# Side-chain preferences of a nanobody against a Pseudomonas tetratricopeptide repeat protein

A tyrosine ends the sequence of the target, a tetratricopeptide repeat protein from Pseudomonas. With a second tyrosine close by, it forms the aromatic edge of a largely helical site, where hydrophobic side chains lie among arginines and a lysine.

Target: SCAAGARAQLTFLRQAADLPDSAELKSRLAADAGDDEAAYQLAVQQLARQQYEAALDGLLKLFLRNRGYQDDLPRKTLVQVFDLLGNDHPLVTAYRRKLYQALY

Starting nanobody: EVQLQASGGGLVQAGGSLRLSCAASGSTSGMQAMAWYRQSPGKERELVAKSVFDKTSYADSVKGRFTISNDAAKNTVDLQMNSLKPEDTAVYYCNAALLILTLEDISVEHVWGQGTQVTVSS

Computed backbone of the complex, before any changes:
Amino acid sequence: SCAAGARAQLTFLRQAADLPDSAELKSRLAADAGDDEAAYQLAVQQLARQQYEAALDGLLKLFLRNRGYQDDLPRKTLVQVFDLLGNDHPLVTAYRRKLYQALY
Amino acid sequence: EVQLQASGGGLVQAGGSLRLSCAASGSTSGMQAMAWYRQSPGKERELVAKSVFDKTSYADSVKGRFTISNDAAKNTVDLQMNSLKPEDTAVYYCNAALLILTLEDISVEHVWGQGTQVTVSS
Repeated sequence: SCAAGARAQLTFLRQAADLPDSAELKSRLAADAGDDEAAYQLAVQQLARQQYEAALDGLLKLFLRNRGYQDDLPRKTLVQVFDLLGNDHPLVTAYRRKLYQALY
Repeated sequence: EVQLQASGGGLVQAGGSLRLSCAASGSTSGMQAMAWYRQSPGKERELVAKSVFDKTSYADSVKGRFTISNDAAKNTVDLQMNSLKPEDTAVYYCNAALLILTLEDISVEHVWGQGTQVTVSS
């Protein structure tokens, strides 16, 4: 719903304020592609800036590589982004298909 | 919850045709991964045809004779079976693969319909 989506977007903004900036996180990932913390925090920075496709791509990759990262955070965040965008959003359609293909 | 009901089976002579239909209930989202399987007595269930995101594939034994198609408006998937052989005699089952996407789980779950008997006499 609209209220739930607004709360999710505000939550991402609040989280991002306490995290390293995107340039630092991208540098960490360049040095170590397996840096799950940097991958997740970059996705949060991207969500805060409404860069949803980049965030979904990073979250999907993290989910497939390490589903249990910080108490299943990639899964929970993917669902929150899908809920924020809504079932009819082209990105939701595209990333549901990617999940389906990866898990089928 | 989704339930699948297969229909259209029956007795046909070799060389004949049948059209199987699988209707889904309890779901309004389009079926994006659906399949037909078959099982003869004493054998394991085998894949006959599948349709995944507009891509179809078939078991070698049925290629060129069977065609899978879906109708998202009716929530059905059909299997057109032509040039039937006695070896095609089996119980045919439809299957749907559903994406579960909740805060508690992301996974693919399979739903099976009840079978419909196809018997091809020589």

Every structure and outcome described here is computed, and none comes from an experiment.

In the starting model, the nanobody's A33 (CDR1) and A97 (CDR3) lie against target Y100 and Y104, with V52 and F53 of CDR2 alongside. Further along CDR3, L99, L101, L103 and I106 cover a patch that includes target F63, V79, F82 and L99. Swaps always refer to the nanobody, and target residues are marked as such. Each mutant is compared with its parent, the best design so far.

(1) With L99F, L101Y and E104D, all in CDR3, predicted binding is greatly reduced. In the parent, L99 rests on target R96, L99 and Y100, and L101 on target V79, F82 and R96. Two aromatic rings may crowd this surface, but the mutant cannot be placed reliably, so its contacts are unknown. The parent is kept.

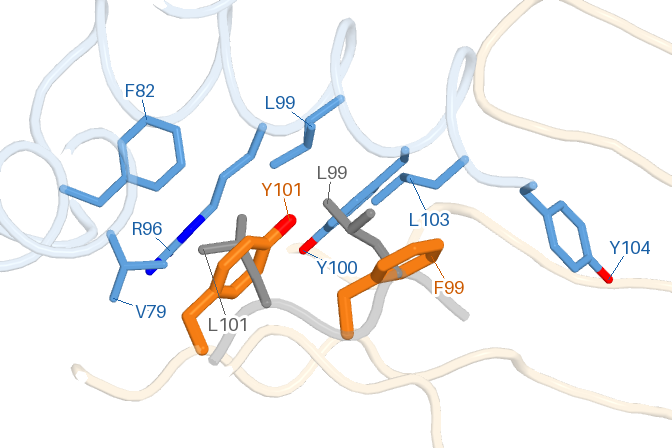
L101Y and L99F, with old side chains gray and new ones orange, beside target V79, F82, R96 and Y100 in blue. Here and below, any dashes link polar atoms that lie close in one sampled model; a bond that most other predictions lack is treated as absent in the text.

(2) V52M, L99E and V108N leave predicted binding essentially unchanged. E99 gives up contact with target L99 but forms a salt bridge and a backbone hydrogen bond with target R96. M52 moves from target Y104 to Y100 and Q101, while N108 exchanges target L103 for Y100. Polar gains plausibly offset hydrophobic losses, and the swaps are not adopted.

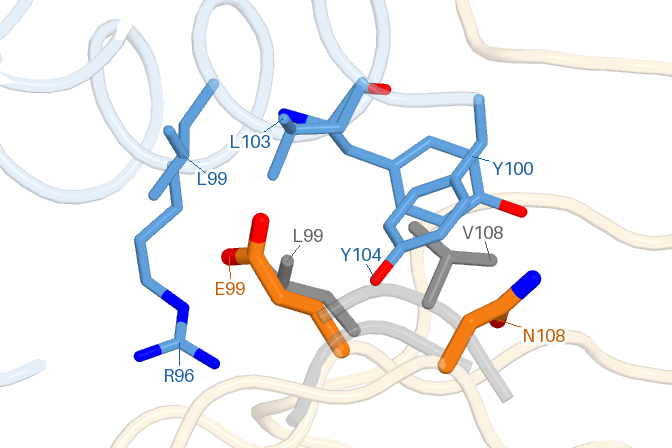
L99E and V108N near target R96, L99, Y100 and Y104.

(3) The mutant carrying L101W, T102M and V108L is predicted to bind much worse. W101 keeps the leucine's partners and adds target V92, L108 adds target Y100, and M102 remains marginal. However, the nanobody's L103 loses its backbone hydrogen bond to target R75 and its contact with target K76 and V79. The bulky indole may displace the neighbouring stretch of loop.

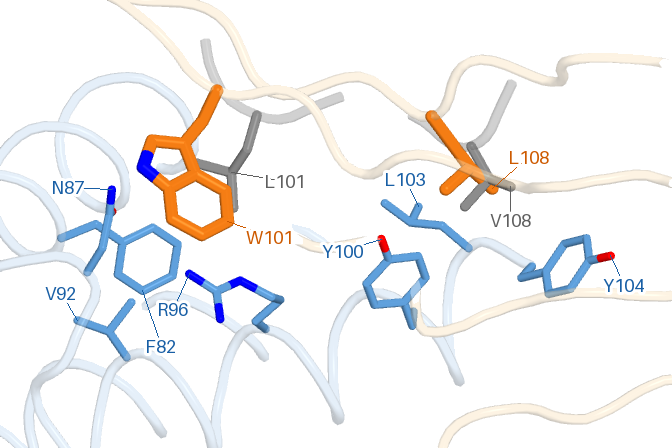
L101W and V108L with target F82, V92, R96 and Y100.

(4) M31S, A97Q, L98V and E104D together are predicted to improve binding. A97 lay against both target tyrosines and bonded to target Y100 through the backbone, whereas Q97 offers it a side-chain hydrogen bond. The other swapped positions make little or no contact. Nearby, the nanobody's Q32 now meets target R96, and its L99 gains a backbone hydrogen bond to that arginine. No single swap can be credited, and all four pass into the new parent.

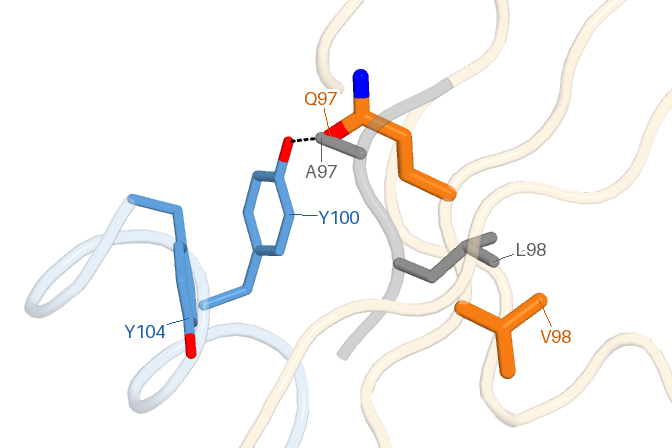
A97Q and L98V beside target Y100 and Y104.

(5) After L103Y, D105E and I106V, the modelled interface deteriorates. Y103 retains the backbone hydrogen bond to target R75 but leaves target V79, perhaps because a hydroxyl suits that nonpolar spot poorly. V106, one carbon smaller than isoleucine, still reaches target F63 and R75 but no longer target L99 or L103. E105 stays at the periphery.

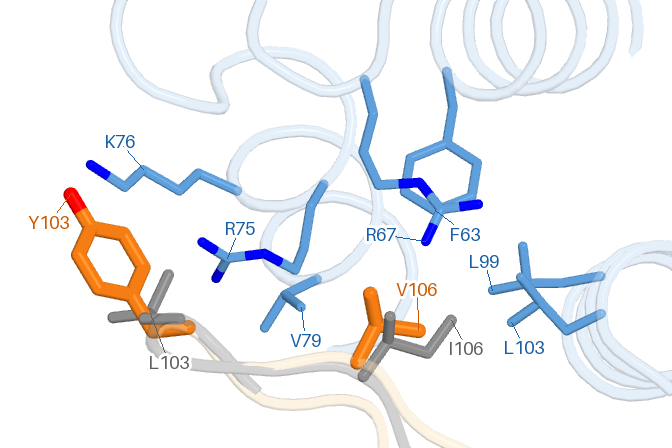
I106V and L103Y among target F63, R75, K76 and V79.

(6) Combining L99I, L101Y, D104P and S107D is predicted to impair binding severely, and no dependable arrangement of the complex emerges. The parent's L101 sits among target R75, L78, V79 and F82, a mostly hydrophobic setting where tyrosine may be too large or too polar. Proline could also restrict the loop's backbone, so the cause remains open.

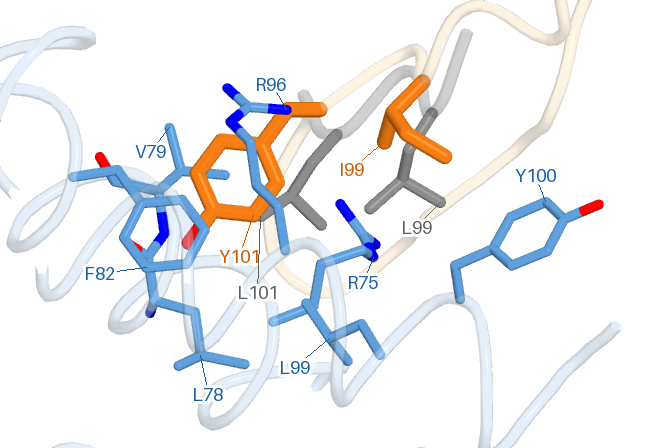
L101Y and L99I, overlaid on the parent's pose, with target L78, V79, F82 and R96.

(7) With S29R, D104R and S107L, the nanobody is predicted to bind far more weakly. All three positions start at the fringe of the interface. R29 in CDR1 gains a salt bridge to target D88, but the nanobody's L99 loses target R96, hydrogen bond included, and trades target Y104 for Y100. A new charge pair at the rim apparently cannot compensate for disturbance nearer the centre.

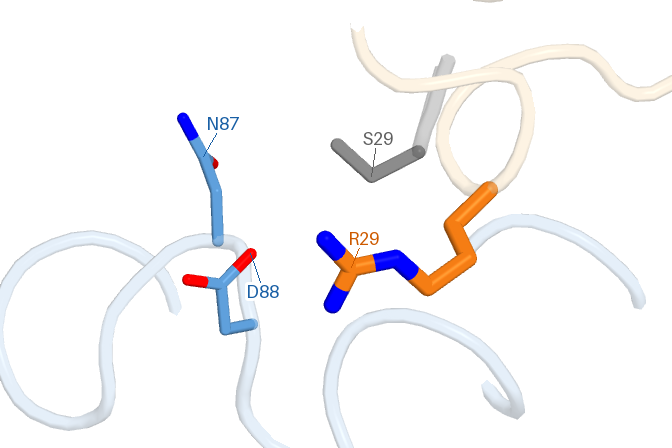
S29R beside target N87 and D88.

(8) Q32D, L99W, T102Y and I106Y sharply reduce predicted binding. Each replaces a residue that engages the target: Q32 and L99 both touch target R96, T102 makes a backbone hydrogen bond with target R75, and I106 lies against target F63, R75, L99 and L103. Three large rings may be more than the site can accommodate, although the model is too uncertain to show new contacts.

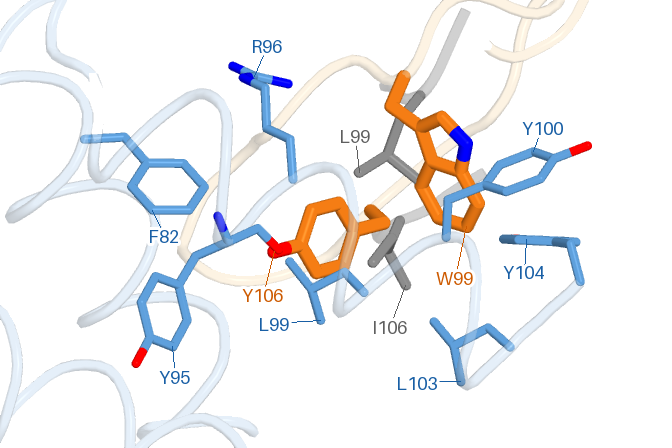
L99W and I106Y, superimposed on the parent's pose, near target R96, L99, Y100 and L103.

(9) The modelled interface improves with S31L, V98L and I106V. Positions 31 and 98 have no stable contact before or after, and V106 keeps only target L103 of the isoleucine's partners. Elsewhere, the nanobody's L101 gains target L99, while its own L99 gains target Y100 and loses the backbone hydrogen bond to target R96. These contacts do not clearly explain the gain. The mutant becomes the parent.

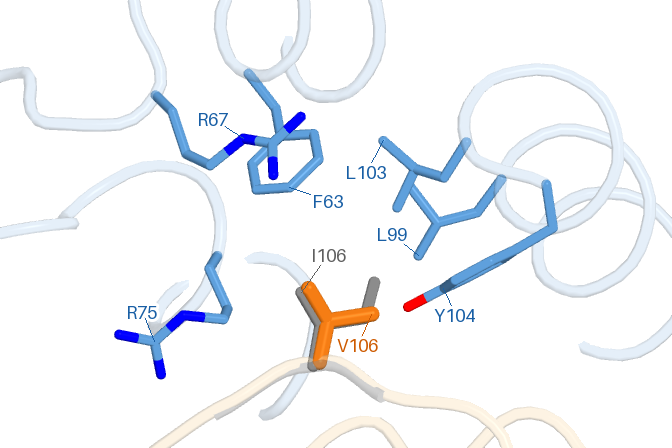
I106V with target F63, R75, L99 and L103.

(10) L101Y, D104T and V106A give a mutant that is predicted to bind much worse, with no trustworthy placement on the target. The parent's L101 is surrounded by target R75, L78, V79, F82 and L99, and alanine at 106 may be too short to reach target L103. L101Y has now accompanied this result in three backgrounds, which implicates it without isolating it.

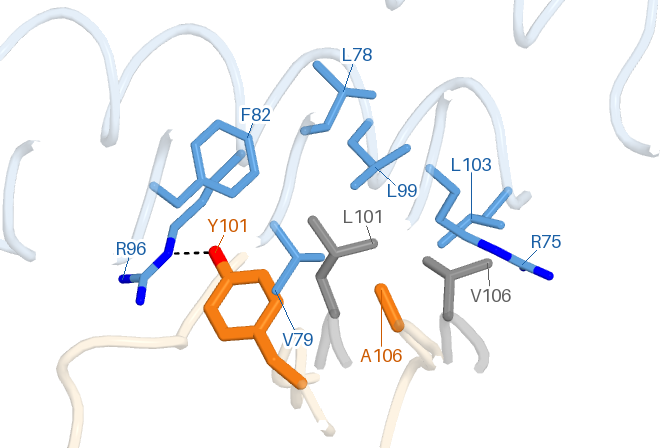
L101Y and V106A among target L78, V79, F82 and L103.

(11) With Q97G, L103F and V106I, predicted binding is improved. G97 bonds to target Y100 through the backbone, F103 preserves the leucine's contacts with target R75, K76 and V79, and I106 spreads over target F63, R75, L78, V79 and L99. The nanobody also repositions, gaining backbone hydrogen bonds from Q32 to target Y100 and from A35 to target Y104. Removing the side chain at 97 may let the tyrosines approach CDR1, though the swaps' effects cannot be separated. All three are carried forward.

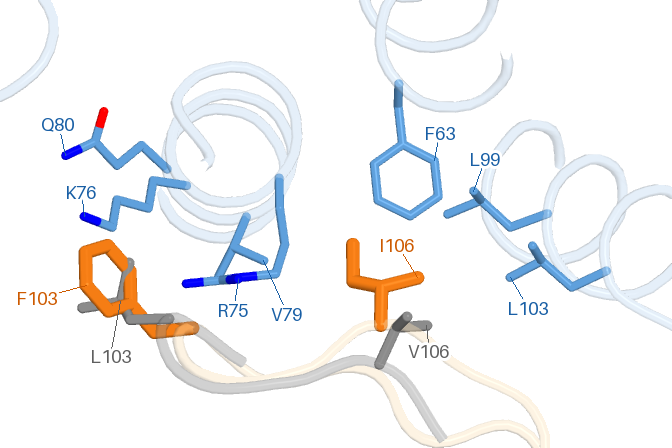
V106I and L103F beside target F63, R75, K76, V79 and L99.

(12) A33Q, G97V, F103R and I106F are predicted to impair binding greatly. Q33 forms a hydrogen bond to target Y100 but leaves target Y104, and V97 touches target Y100 without glycine's backbone bond. The nanobody shifts, and the backbone bonds of Q32 and A35 disappear, suggesting that this arrangement has little spare room around the tyrosines. R103 merely grazes target V79 and loses the bond to target R75, while F106 gives up target L78 and V79.

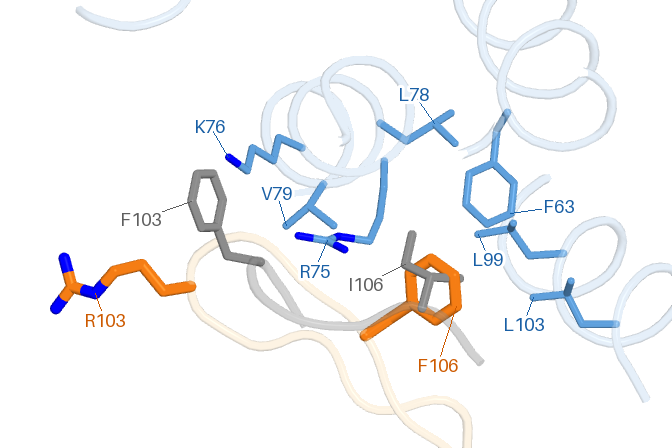
I106F and F103R with target F63, R75, K76 and V79.

(13) Under A33G, A35G and F103Y, the modelled interface deteriorates badly. The parent's A33 touches both target tyrosines and its A35 holds target Y104, and the glycines lose nearly all of this. The alanine methyl groups probably supply close packing and also steady the backbone. Y103 parts from target V79, as it does in mutant 5.

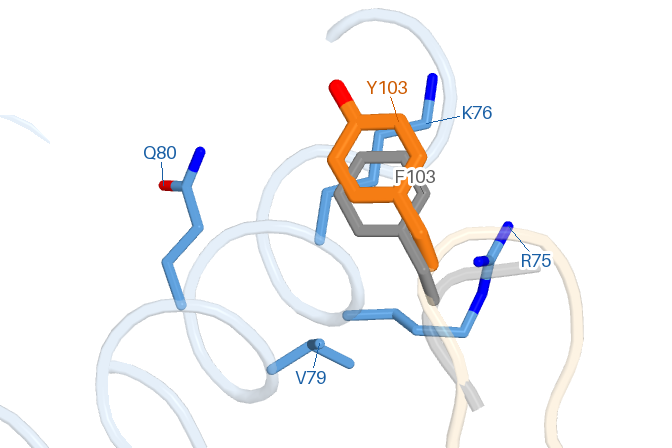
F103Y near target R75, K76, V79 and Q80.

(14) Predicted binding is about the same with L99F, L101M and I106L. F99 keeps target Y100 and adds target R96 and L99. M101 retains target F82 and exchanges target R96 for L78, V79 and L99, whereas L106 releases target L78 and V79 and picks up target L103. Hydrophobic coverage seems mostly to be redistributed, and the parent stays. The tolerance of F99 here points further towards L101Y as the difficulty in mutant 1.

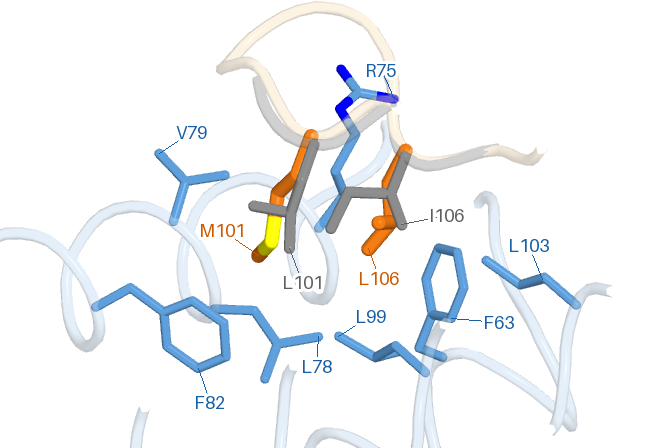
I106L and L101M among target F63, L78, V79, F82 and L99.

(15) The mutant with F53L, G97R, L99K and L101M is predicted to bind far more weakly, and its position on the target is unresolved. In the parent, F53, G97 and L99 all contact target Y100. Disturbing them together, while adding two positive charges near target R96 and R97, is a likelier cause than M101, which mutant 14 tolerates.

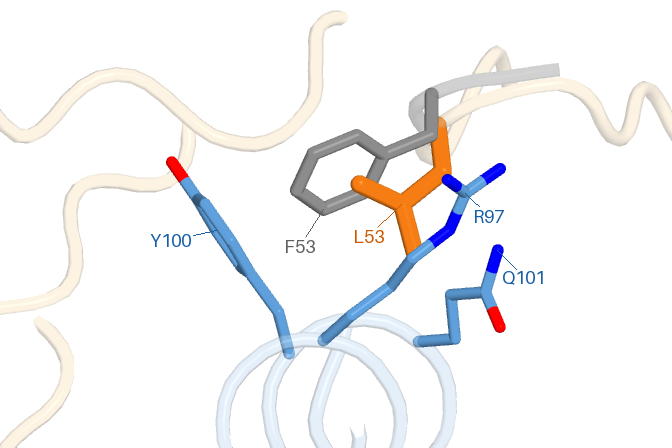
F53L, placed on the parent's pose, with target R97, Y100 and Q101.

(16) L31I, A33E and S51A reduce predicted binding. E33 gains a hydrogen bond to target Y100 but loses target Y104, and the faint contacts at 31 and 51 fade. As in mutant 12, the nanobody moves and the backbone bonds of Q32 and A35 are lost, consistent with a long side chain at 33 wedging CDR1 away from the tyrosines.

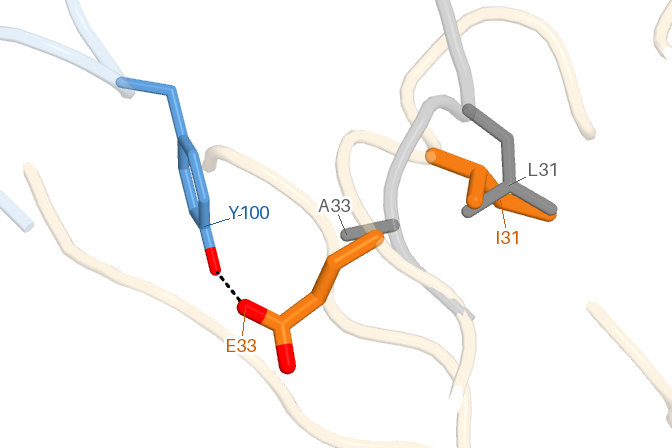
A33E and L31I beside target Y100, with the parent laid onto the mutant's pose.

The best design overall is mutant 11, which is predicted to bind far better than the starting nanobody and has a confidently modelled interface. Its net swaps are M31L, A97G, L103F and E104D, since positions 98 and 106 return to their original residues.

Final nanobody: EVQLQASGGGLVQAGGSLRLSCAASGSTSGLQAMAWYRQSPGKERELVAKSVFDKTSYADSVKGRFTISNDAAKNTVDLQMNSLKPEDTAVYYCNAGLLILTFDDISVEHVWGQGTQVTVSS

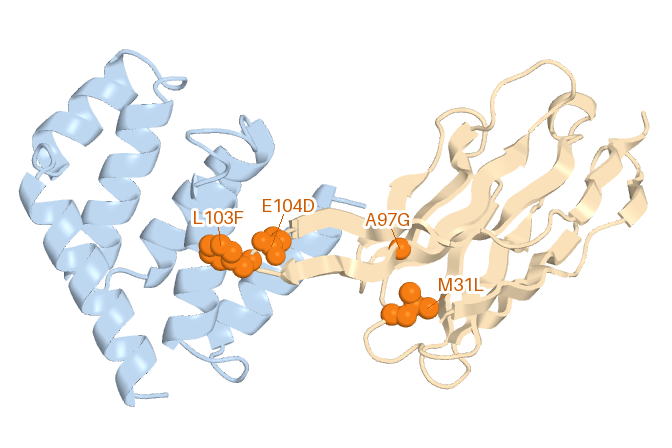
The whole final complex, with the target pale blue, the nanobody pale orange and side chains that differ from the start as orange spheres.

The predictions favor a binder that fits closely around target Y100 and Y104 while covering the adjoining hydrophobic patch, although each positional preference is inferred from grouped swaps. Around the tyrosines, they favor alanine at nanobody positions 33 and 35 and glycine at 97, with backbone hydrogen bonds at 32, 35 and 97. Glutamine at 97 is also accommodated, in a different pose. The nanobody's K50, V52, F53, N95, V108 and H110 complete this enclosure, and its D54 pairs with target R97.

Along CDR3, the models favor leucine or phenylalanine at 99, where glutamate can also be tolerated, and leucine or flexible methionine at 101 against target F82. Phenylalanine or leucine suits 103, covering target V79 while the backbone bonds to target R75. Position 106 prefers a mid-sized aliphatic residue, with isoleucine reaching furthest across the patch.

The predictions disfavor tyrosine or tryptophan at 101, tyrosine or arginine at 103, aromatic rings at 106, positive charge at 97 and 99, and either glycine or a long polar residue at 33. They also weigh against gaining a salt bridge or side-chain hydrogen bond at the expense of existing backbone bonds and close packing.